The target is the bacterial glycine cleavage system H protein.

Target sequence: MNFPENLRYTKDHEWIRVEGDVAIIGITDFAQHELGDIVYVEVETIGQSLEAGSVFGTVEAVKTVSDLYLPLAGTITELNPNLNNNPELVNSDPYGEGWMVKMKLNNVADVDTLMDAAAYQSLVS

Starting nanobody, numbered sequentially along the chain: EVQLVESGGGVVQPGGSLRLSCVASRITSRSKLRAWYRQTPGNQRDWLATISKGDREYYADSVKGRFTVSRDNAKNTVYLQMNSLRPEDTALYYCRDGKDKYWGQGTLVTVSS

Structure prediction before any mutation:
């Protein structure tokens, strides 16, 4: 399992990468492995301001559907346009081309409340 | 507790066809994804086919080209059309939504001469 150290993680298996006041969010390598082949990603919350822990979308695998939980409060600004036709990018490159949404954070310092890679690795091991 | 009900099973000769139905009530719908499985005694349930919320269809290699999953939203029903049936397709068939952890009674398909 891959646990990039430049990311922060949630107990619900989302990762977040912060670049200024903008963040990029996806699901971890552990989550995509547990779900299996991803077939659909639904985000109907573009343009909405949401609290941390809110459901912002769903991910469908061939056998199951899981909710996506927002790691930090902010406004969702973009869905990855490649996921409409190539949802398998979530499986093959979960930390890169398989990113799910971009958002503008309300308070960038809140990233320090999330798990680092070591803590997340301990959670899923 | 499962709120999906399977039906349409029966006895058919090799090479024959059956159409299974998976019906949900409006009260029990939890997701739009539907997946079909089958099980023989003493074995794990095998995944066969899925129809996603986006109406894309996915198939296990063992049934690809012979089985077709489809949906009728007006009836809250998903179908599994099974063609070119073989004796090894004999099993108890189940459907699930993507969020349900429980299994229904299933519908029995027997393929024998």
């Amino acid at each position: 399992m891959n646990f990039p150290e430049n990311l922060r993680y949630t107990k619900d298996h989302e990762w977040i990468r912060v670049e200024g006041d903008v963040a990029i969010i996806g699901i971890t390598d552990f989550a995509q492995h547990e779900l299996g082949d991803i077939v659909y990603v639904e985000v109907e919350t573009i343009g909405q301001s949401l609290e941390a822990g809110s459901v912002f979308g769903t991910v469908e695998a061939v056998k199951t559907v899981s909710d996506l939980y927002l790691p930090l409060a902010g406004t969702i600004t973009e869905l990855n346009p490649n996921l409409n036709n190539n949802p398998e990018l979530v499986n093959s490159d979960p930390y890169g081309e398989g990113w799910m949404v971009k958002m503008k954070l309300n308070n960038v310092a809140d990233v320090d409340t999330l798990m680092d890679a070591a803590a997340y690795q301990s959670l899923v091991s | 507790e499962v709120q999906l009900v399977e039906s349409g099973g029966g006895v058919v000769q090799p090479g024959g066809s059956l159409r299974l139905s998976c019906v949900a009530s409006r009260i029990t719908s939890r997701s739009k994804l539907r997946a079909w499985y089958r099980q023989t005694p003493g074995n794990q349930r095998d995944w066969l086919a899925t129809i996603s919320k986006g109406d894309r269809e996915y198939y296990a290699d063992s049934v690809k080209g012979r089985f077709t999953v489809s949906r009728d939203n007006a009836k809250n029903t998903v179908y599994l059309q099974m063609n070119s049936l073989r004796p090894e397709d004999t099993a108890l068939y189940y459907c699930r939504d993507g969020k349900d952890k429980y299994w229904g009674q299933g519908t029995l398909v027997t393929v024998s001469s």

Every structure and outcome here is computed, and no affinity has been measured.

## Mutant 1: position 53

The verdict on Lys53 to Pro is much weaker predicted binding than the template, the best design so far. In the binder's CDR2, Lys53 lies against target Tyr40, forms a salt bridge with Glu42 and hydrogen-bonds through its backbone to Glu60. The mutant cannot be placed reliably, perhaps because proline has neither a charge nor a backbone NH.

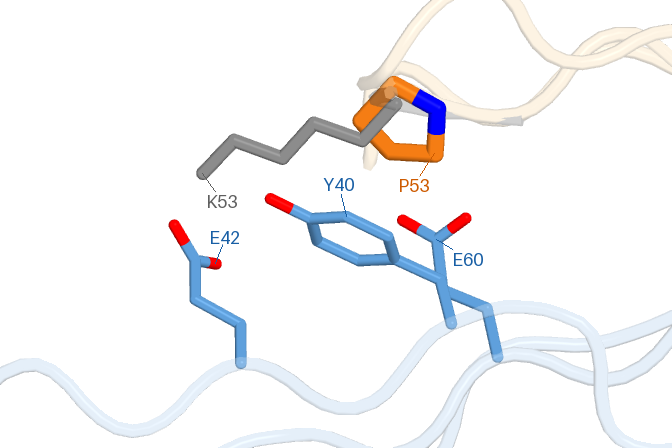
Lys53 to Pro, laid onto the template's pose near Tyr40, Glu42 and Glu60, with the old side chain gray, the new one orange and target residues blue. In every panel, a dashed line is a polar contact in that particular model; the text counts only contacts that most of the models share.

## Mutant 2: positions 33 and 53

The model says Leu33 to Ile with Lys53 to Ala greatly weakens the interface. In the template, Leu33 of CDR1 rests on target Glu60 and Val65; the mutant has no dependable pose. Isoleucine branches closer to the backbone and alanine cannot make a salt bridge, so either could contribute.

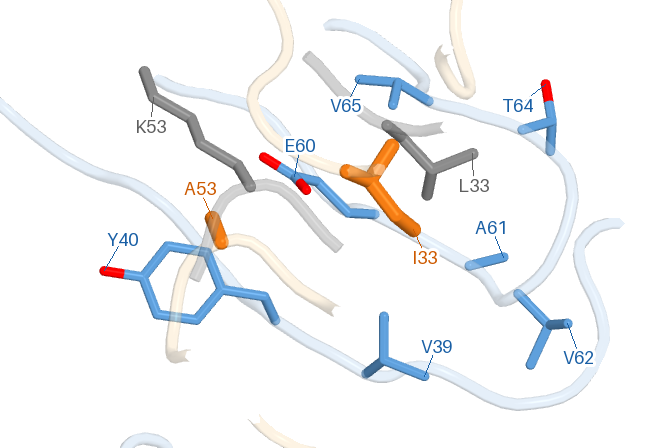
Leu33 to Ile and Lys53 to Ala, with target residues including Tyr40, Glu60 and Val65.

## Mutant 3: positions 31 and 54

For Ser31 to Gln with Gly54 to Glu, the model expects binding to fall sharply. Ser31 in CDR1 only grazes target Val65, as Gly54 in CDR2 does Tyr40. Their replacements leave the binder's placement uncertain. Such light contacts explain little, though glutamate may be unwelcome near the target's own Glu42 and Glu60.

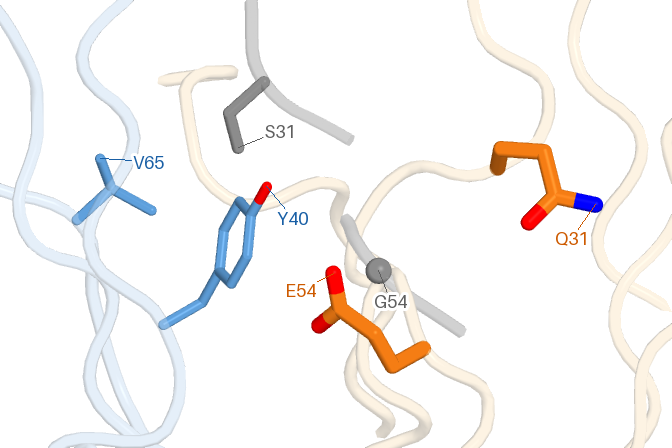
Ser31 to Gln and Gly54 to Glu, with target Tyr40 and Val65.

## Mutant 4: positions 52 and 54

Ser52 to Leu with Gly54 to Lys is predicted to be strongly destabilizing for binding. Ser52 in CDR2 sits against target Val39, and the mutant finds no convincing pose. Leucine suits valine chemically, but two longer side chains may crowd the strand carrying Val39 and Tyr40.

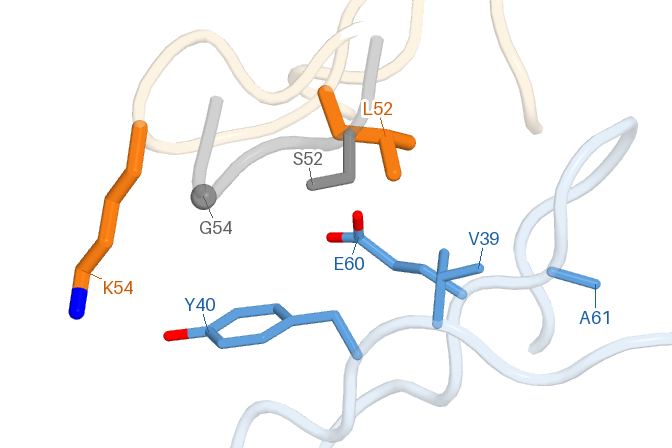
Ser52 to Leu and Gly54 to Lys, with target Val39, Tyr40, Glu60 and Ala61.

## Mutant 5: positions 58 and 99

The binder bearing Tyr58 to Trp and Lys99 to Leu is expected to stick less well than the template. Tyr58 in CDR2 covers target Val39 and Val62, while Lys99 in CDR3 leans on Val65 and pairs with Asp67. No trustworthy pose emerges. Leucine forfeits the salt bridge and tryptophan may be too bulky, but the effects cannot be separated.

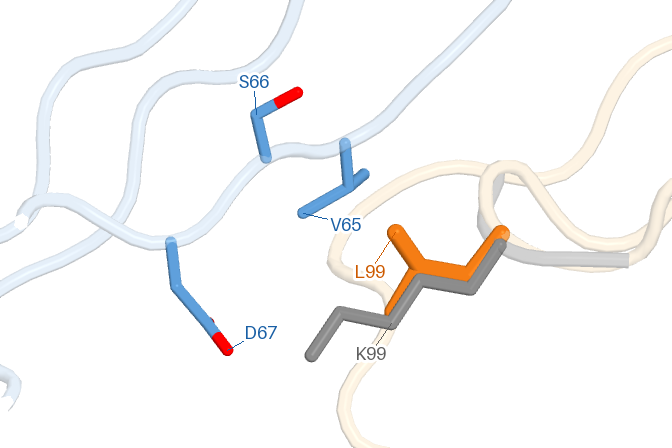
Lys99 to Leu, laid onto the template's pose near target Val65, Ser66 and Asp67.

## Mutant 6: positions 54 and 56

The computed verdict on Gly54 to Glu with Arg56 to Ser is greatly reduced binding. Arg56 in CDR2 reaches a target helix and hydrogen-bonds to the backbone of Asn84. The mutant's position is unresolved. Serine is probably too short for that bond, and together the mutations make CDR2 more negative opposite an acidic surface.

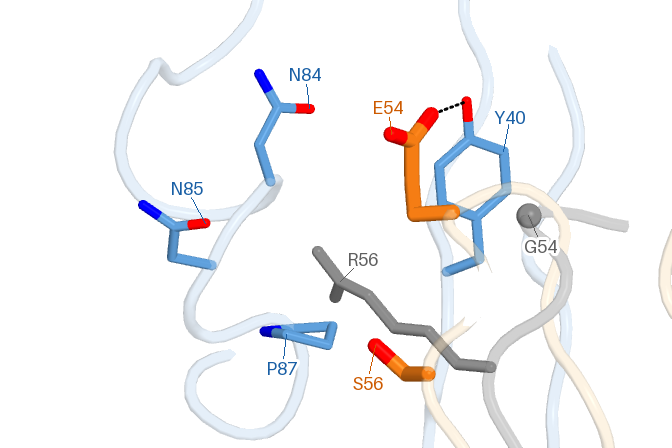
Gly54 to Glu and Arg56 to Ser, with target Tyr40, Asn84, Asn85 and Pro87.

## Mutant 7: position 98

The model says Gly98 to Gln weakens the interface. Gly98 in CDR3 uses its backbone to hydrogen-bond to target Thr64 and to the backbone of Val65. With glutamine, the model cannot settle on an arrangement. Backbone pairing requires a close approach, which a side chain may obstruct.

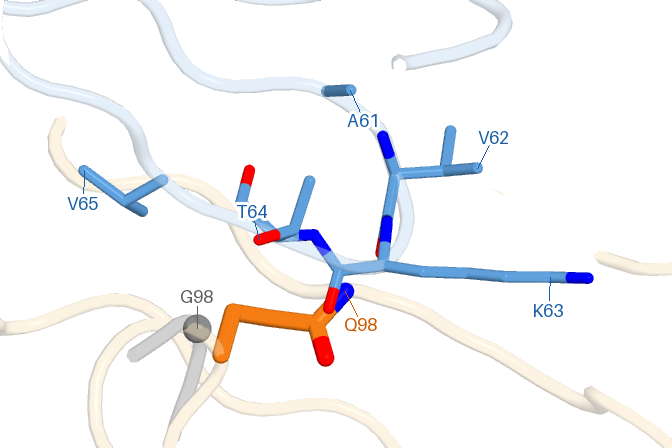
Gly98 to Gln, laid onto the template's pose beside target Ala61 through Val65.

## Mutant 8: position 52

For Ser52 to Pro, the model expects binding to rise. Proline rests on target Val39 just as serine does, so no new contact explains the gain. Its compact, nonpolar ring may fit the valine better or steady CDR2, without the reach of the leucine in mutant 4. This mutant becomes the template.

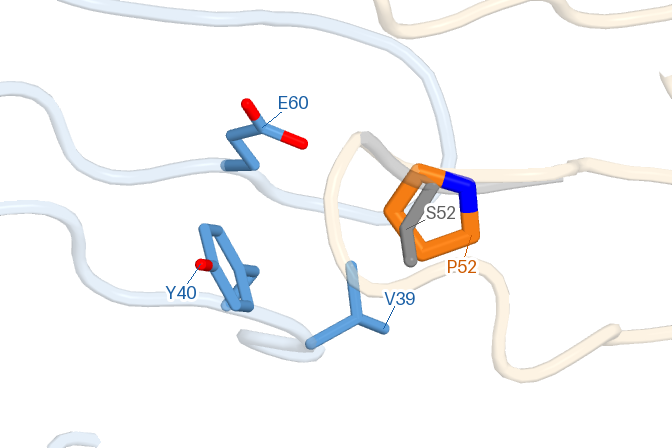
Ser52 to Pro, with target Val39, Tyr40 and Glu60.

## Mutant 9: positions 54 and 58

Gly54 to Asn with Tyr58 to Phe is predicted to stabilize binding. Asn54 settles against target Tyr40, which glycine only brushes. Phe58 keeps the contact with Val39 but gives up Val62. A modest, neutral side chain may suit position 54 better than a long, charged one, although either mutation could supply the gain. Both enter the template.

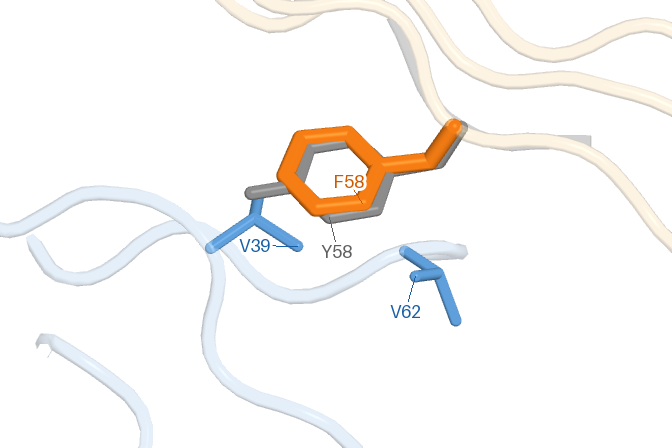
Tyr58 to Phe, with target Val39 and Val62.

## Mutant 10: positions 50 and 98

The binder bearing Thr50 to Trp and Gly98 to Arg is expected to stick far less well than the template. Thr50 in CDR2 nestles against Val62 in a target loop and hydrogen-bonds to its backbone, while Gly98 holds the adjoining strand. The mutant has no reliable placement, plausibly because both close approaches must now accommodate large side chains.

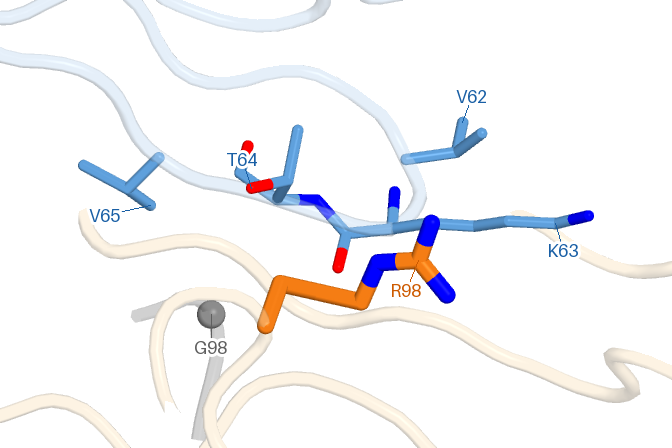
Gly98 to Arg, laid onto the template's pose beside target Val62 through Val65.

## Mutant 11: positions 31 and 52

The verdict on Ser31 to Gly with Pro52 to Leu is much weaker predicted binding. In this template, Ser31 lies properly against target Val65, and Pro52 against Val39. The mutant's pose is uncertain. Leucine at 52 appears in a second setback, suggesting limited room, but losing the serine side chain could also matter.

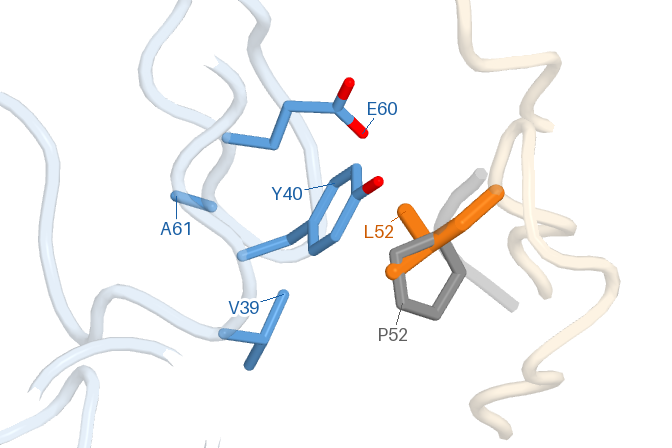
Pro52 to Leu, with target Val39, Tyr40, Glu60 and Ala61.

## Mutant 12: positions 57 and 58

The model says Glu57 to Thr with Phe58 to Val strengthens the interface. Neither residue at CDR2 position 57 touches the target consistently, and Val58 keeps the contact with target Val39, so a ring is unnecessary there. Binder Arg56 also regains its bond to the Asn84 backbone, which had lapsed in the template. Removing a negative charge or trimming the ring may help CDR2 settle. Both mutations are carried forward.

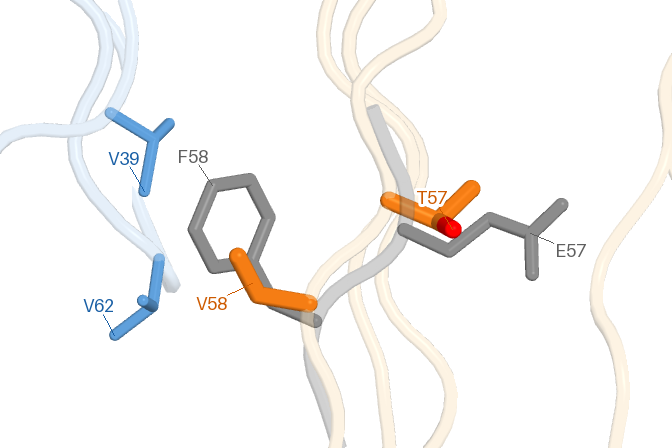
Glu57 to Thr and Phe58 to Val, with target Val39 and Val62.

## Mutant 13: position 98

For Gly98 to Ala, the model expects binding to fall steeply. Alanine touches target Val65, but the backbone hydrogen bonds to Thr64 and Val65 disappear. Binder Ser31 also loses Val65, and Lys99 loses its salt bridge with Asp67. Even a methyl group seems to disturb the pairing, whether through crowding or by restricting the backbone's shape.

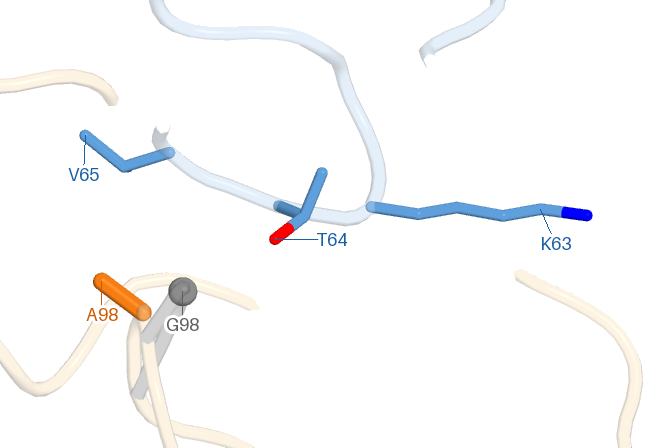
Gly98 to Ala, with target Lys63, Thr64 and Val65.

## Mutant 14: positions 31 and 56

Ser31 to Arg with Arg56 to Leu is predicted to destabilize binding. Arg31 fails to keep serine's contact with target Val65, and Leu56, whose side chain cannot hydrogen-bond, lets go of Asn84. Neither finds a lasting partner, so both losses probably contribute.

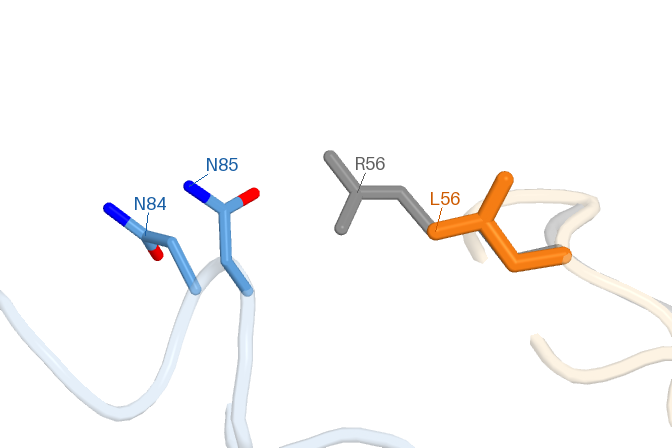
Arg56 to Leu, with target Asn84 and Asn85.

## Mutant 15: positions 33 and 35

The binder bearing Leu33 to Val and Ala35 to Leu is expected to stick less well than the template. Val33 still meets target Glu60 and Val65. Also in CDR1, Leu35 presses on Lys63, whereas alanine just skims Val62. Binder Arg96 gains a hydrogen bond to the Lys63 backbone, but Ser31 loses Val65, framework Tyr37 loses Lys63, and Gly98 loses its bond to Thr64. The new contacts seem to come at the cost of the overall fit.

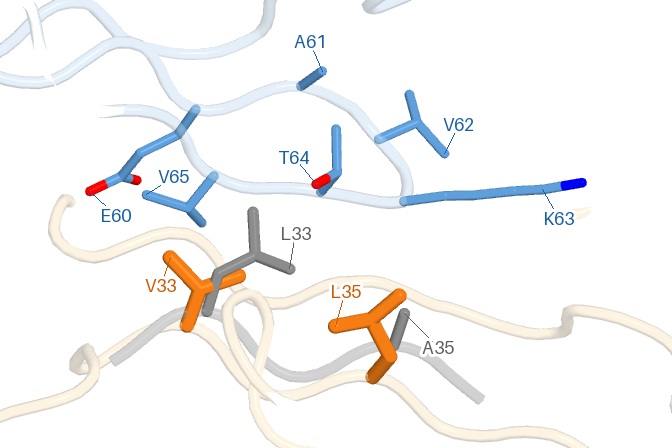
Leu33 to Val and Ala35 to Leu, with target Glu60 through Val65.

## Mutant 16: positions 33 and 58

The computed verdict on Leu33 to Ala with Val58 to Asn is greatly reduced binding. No dependable pose remains. Alanine offers less surface to target Glu60 and Val65, and asparagine puts a polar amide where valine meets Val39. Both plausibly erode nonpolar contact.

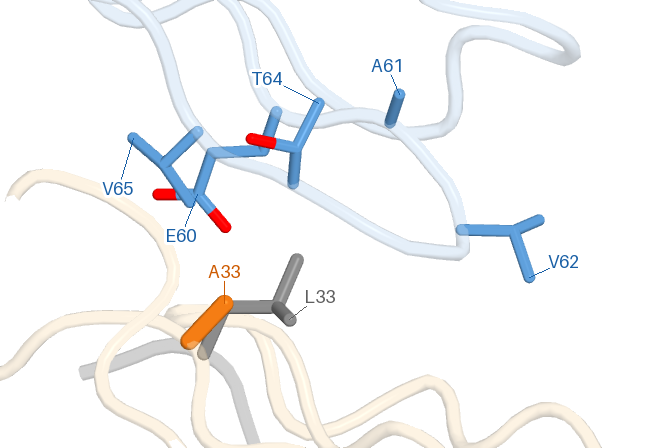
Leu33 to Ala, with target residues including Glu60, Val62 and Val65.

## Mutant 17: positions 50 and 56

The model says Thr50 to Ser with Arg56 to Tyr greatly weakens the interface. Serine preserves both the contact and the hydrogen bond with target Val62. Tyr56 drops the bond to Asn84 and finds no steady replacement, while binder Gly98 loses its bond to Thr64. Suspicion falls on position 56, but threonine's missing methyl group may also alter the fit.

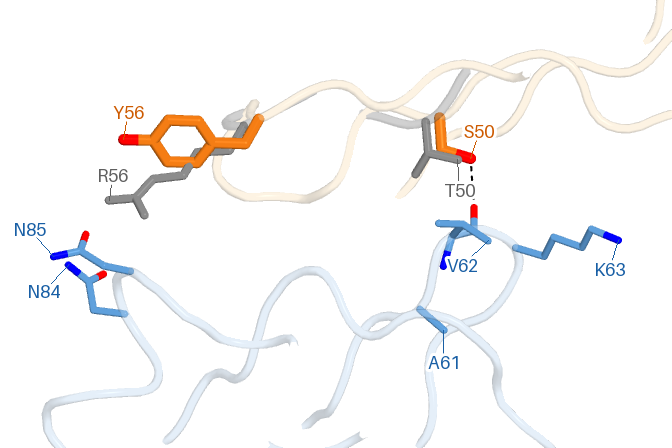
Thr50 to Ser and Arg56 to Tyr, with target Ala61, Val62, Lys63, Asn84 and Asn85.

## Mutant 18: position 53

For Lys53 to His, the model expects binding to fall. Histidine keeps the contacts with target Tyr40 and Glu42 and the backbone bond to Glu60, but the salt bridge with Glu42 becomes an ordinary hydrogen bond. Histidine is mostly uncharged at neutral pH, so this points to the value of lysine's charge.

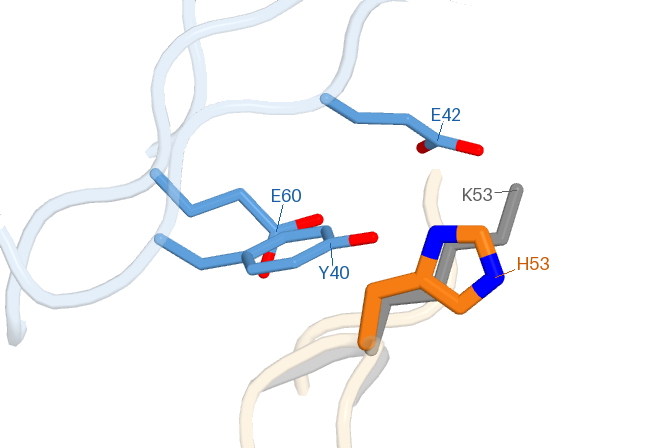
Lys53 to His, with target Tyr40, Glu42 and Glu60.

## What the target wants

The best design is mutant 12, which differs from the start by Ser52 to Pro, Gly54 to Asn, Glu57 to Thr and Tyr58 to Val. Its predicted binding is far better, and its interface is modelled with confidence.

Final sequence: EVQLVESGGGVVQPGGSLRLSCVASRITSRSKLRAWYRQTPGNQRDWLATIPKNDRTVYADSVKGRFTVSRDNAKNTVYLQMNSLRPEDTALYYCRDGKDKYWGQGTLVTVSS

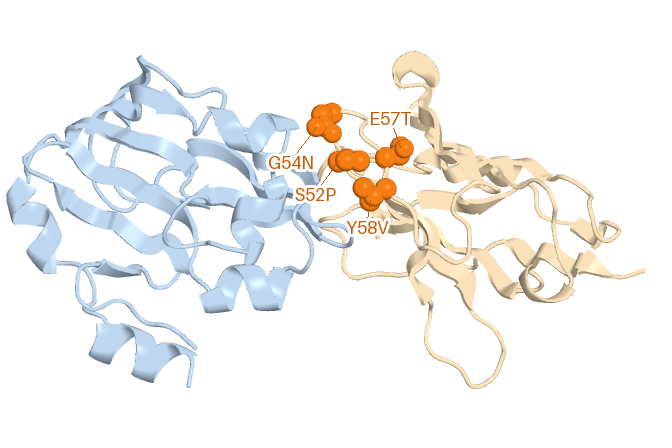
The final complex, with the target pale blue, the binder pale orange and the side chains that differ from the start as orange spheres.

Single mutations give the clearest guidance. The predictions favor glycine at binder position 98, for backbone pairing with target Thr64 and Val65; a positive lysine at 53, facing Glu42; and a compact proline at 52, against Val39.

Paired mutations give more tentative support to a modest, neutral residue at 54 beside Tyr40, a nonpolar one at 58 on Val39, and uncharged threonine at 57. They also favor keeping Ser31 and Leu33 on Val65, a small residue at 35, Thr50 at Val62, Arg56 reaching Asn84 and Lys99 paired with Asp67. Framework Tyr37 and Trp47, never mutated, flank the target's Val62 and Lys63 loop.

The predictions argue against any side chain at 98, bulky additions at 35, 50 or 52, long charged residues at 54, and removing the positive residues at 53, 56 or 99. Overall, they favor compact side chains against the target's valines, with its salt bridges and backbone hydrogen bonds to the binder left intact.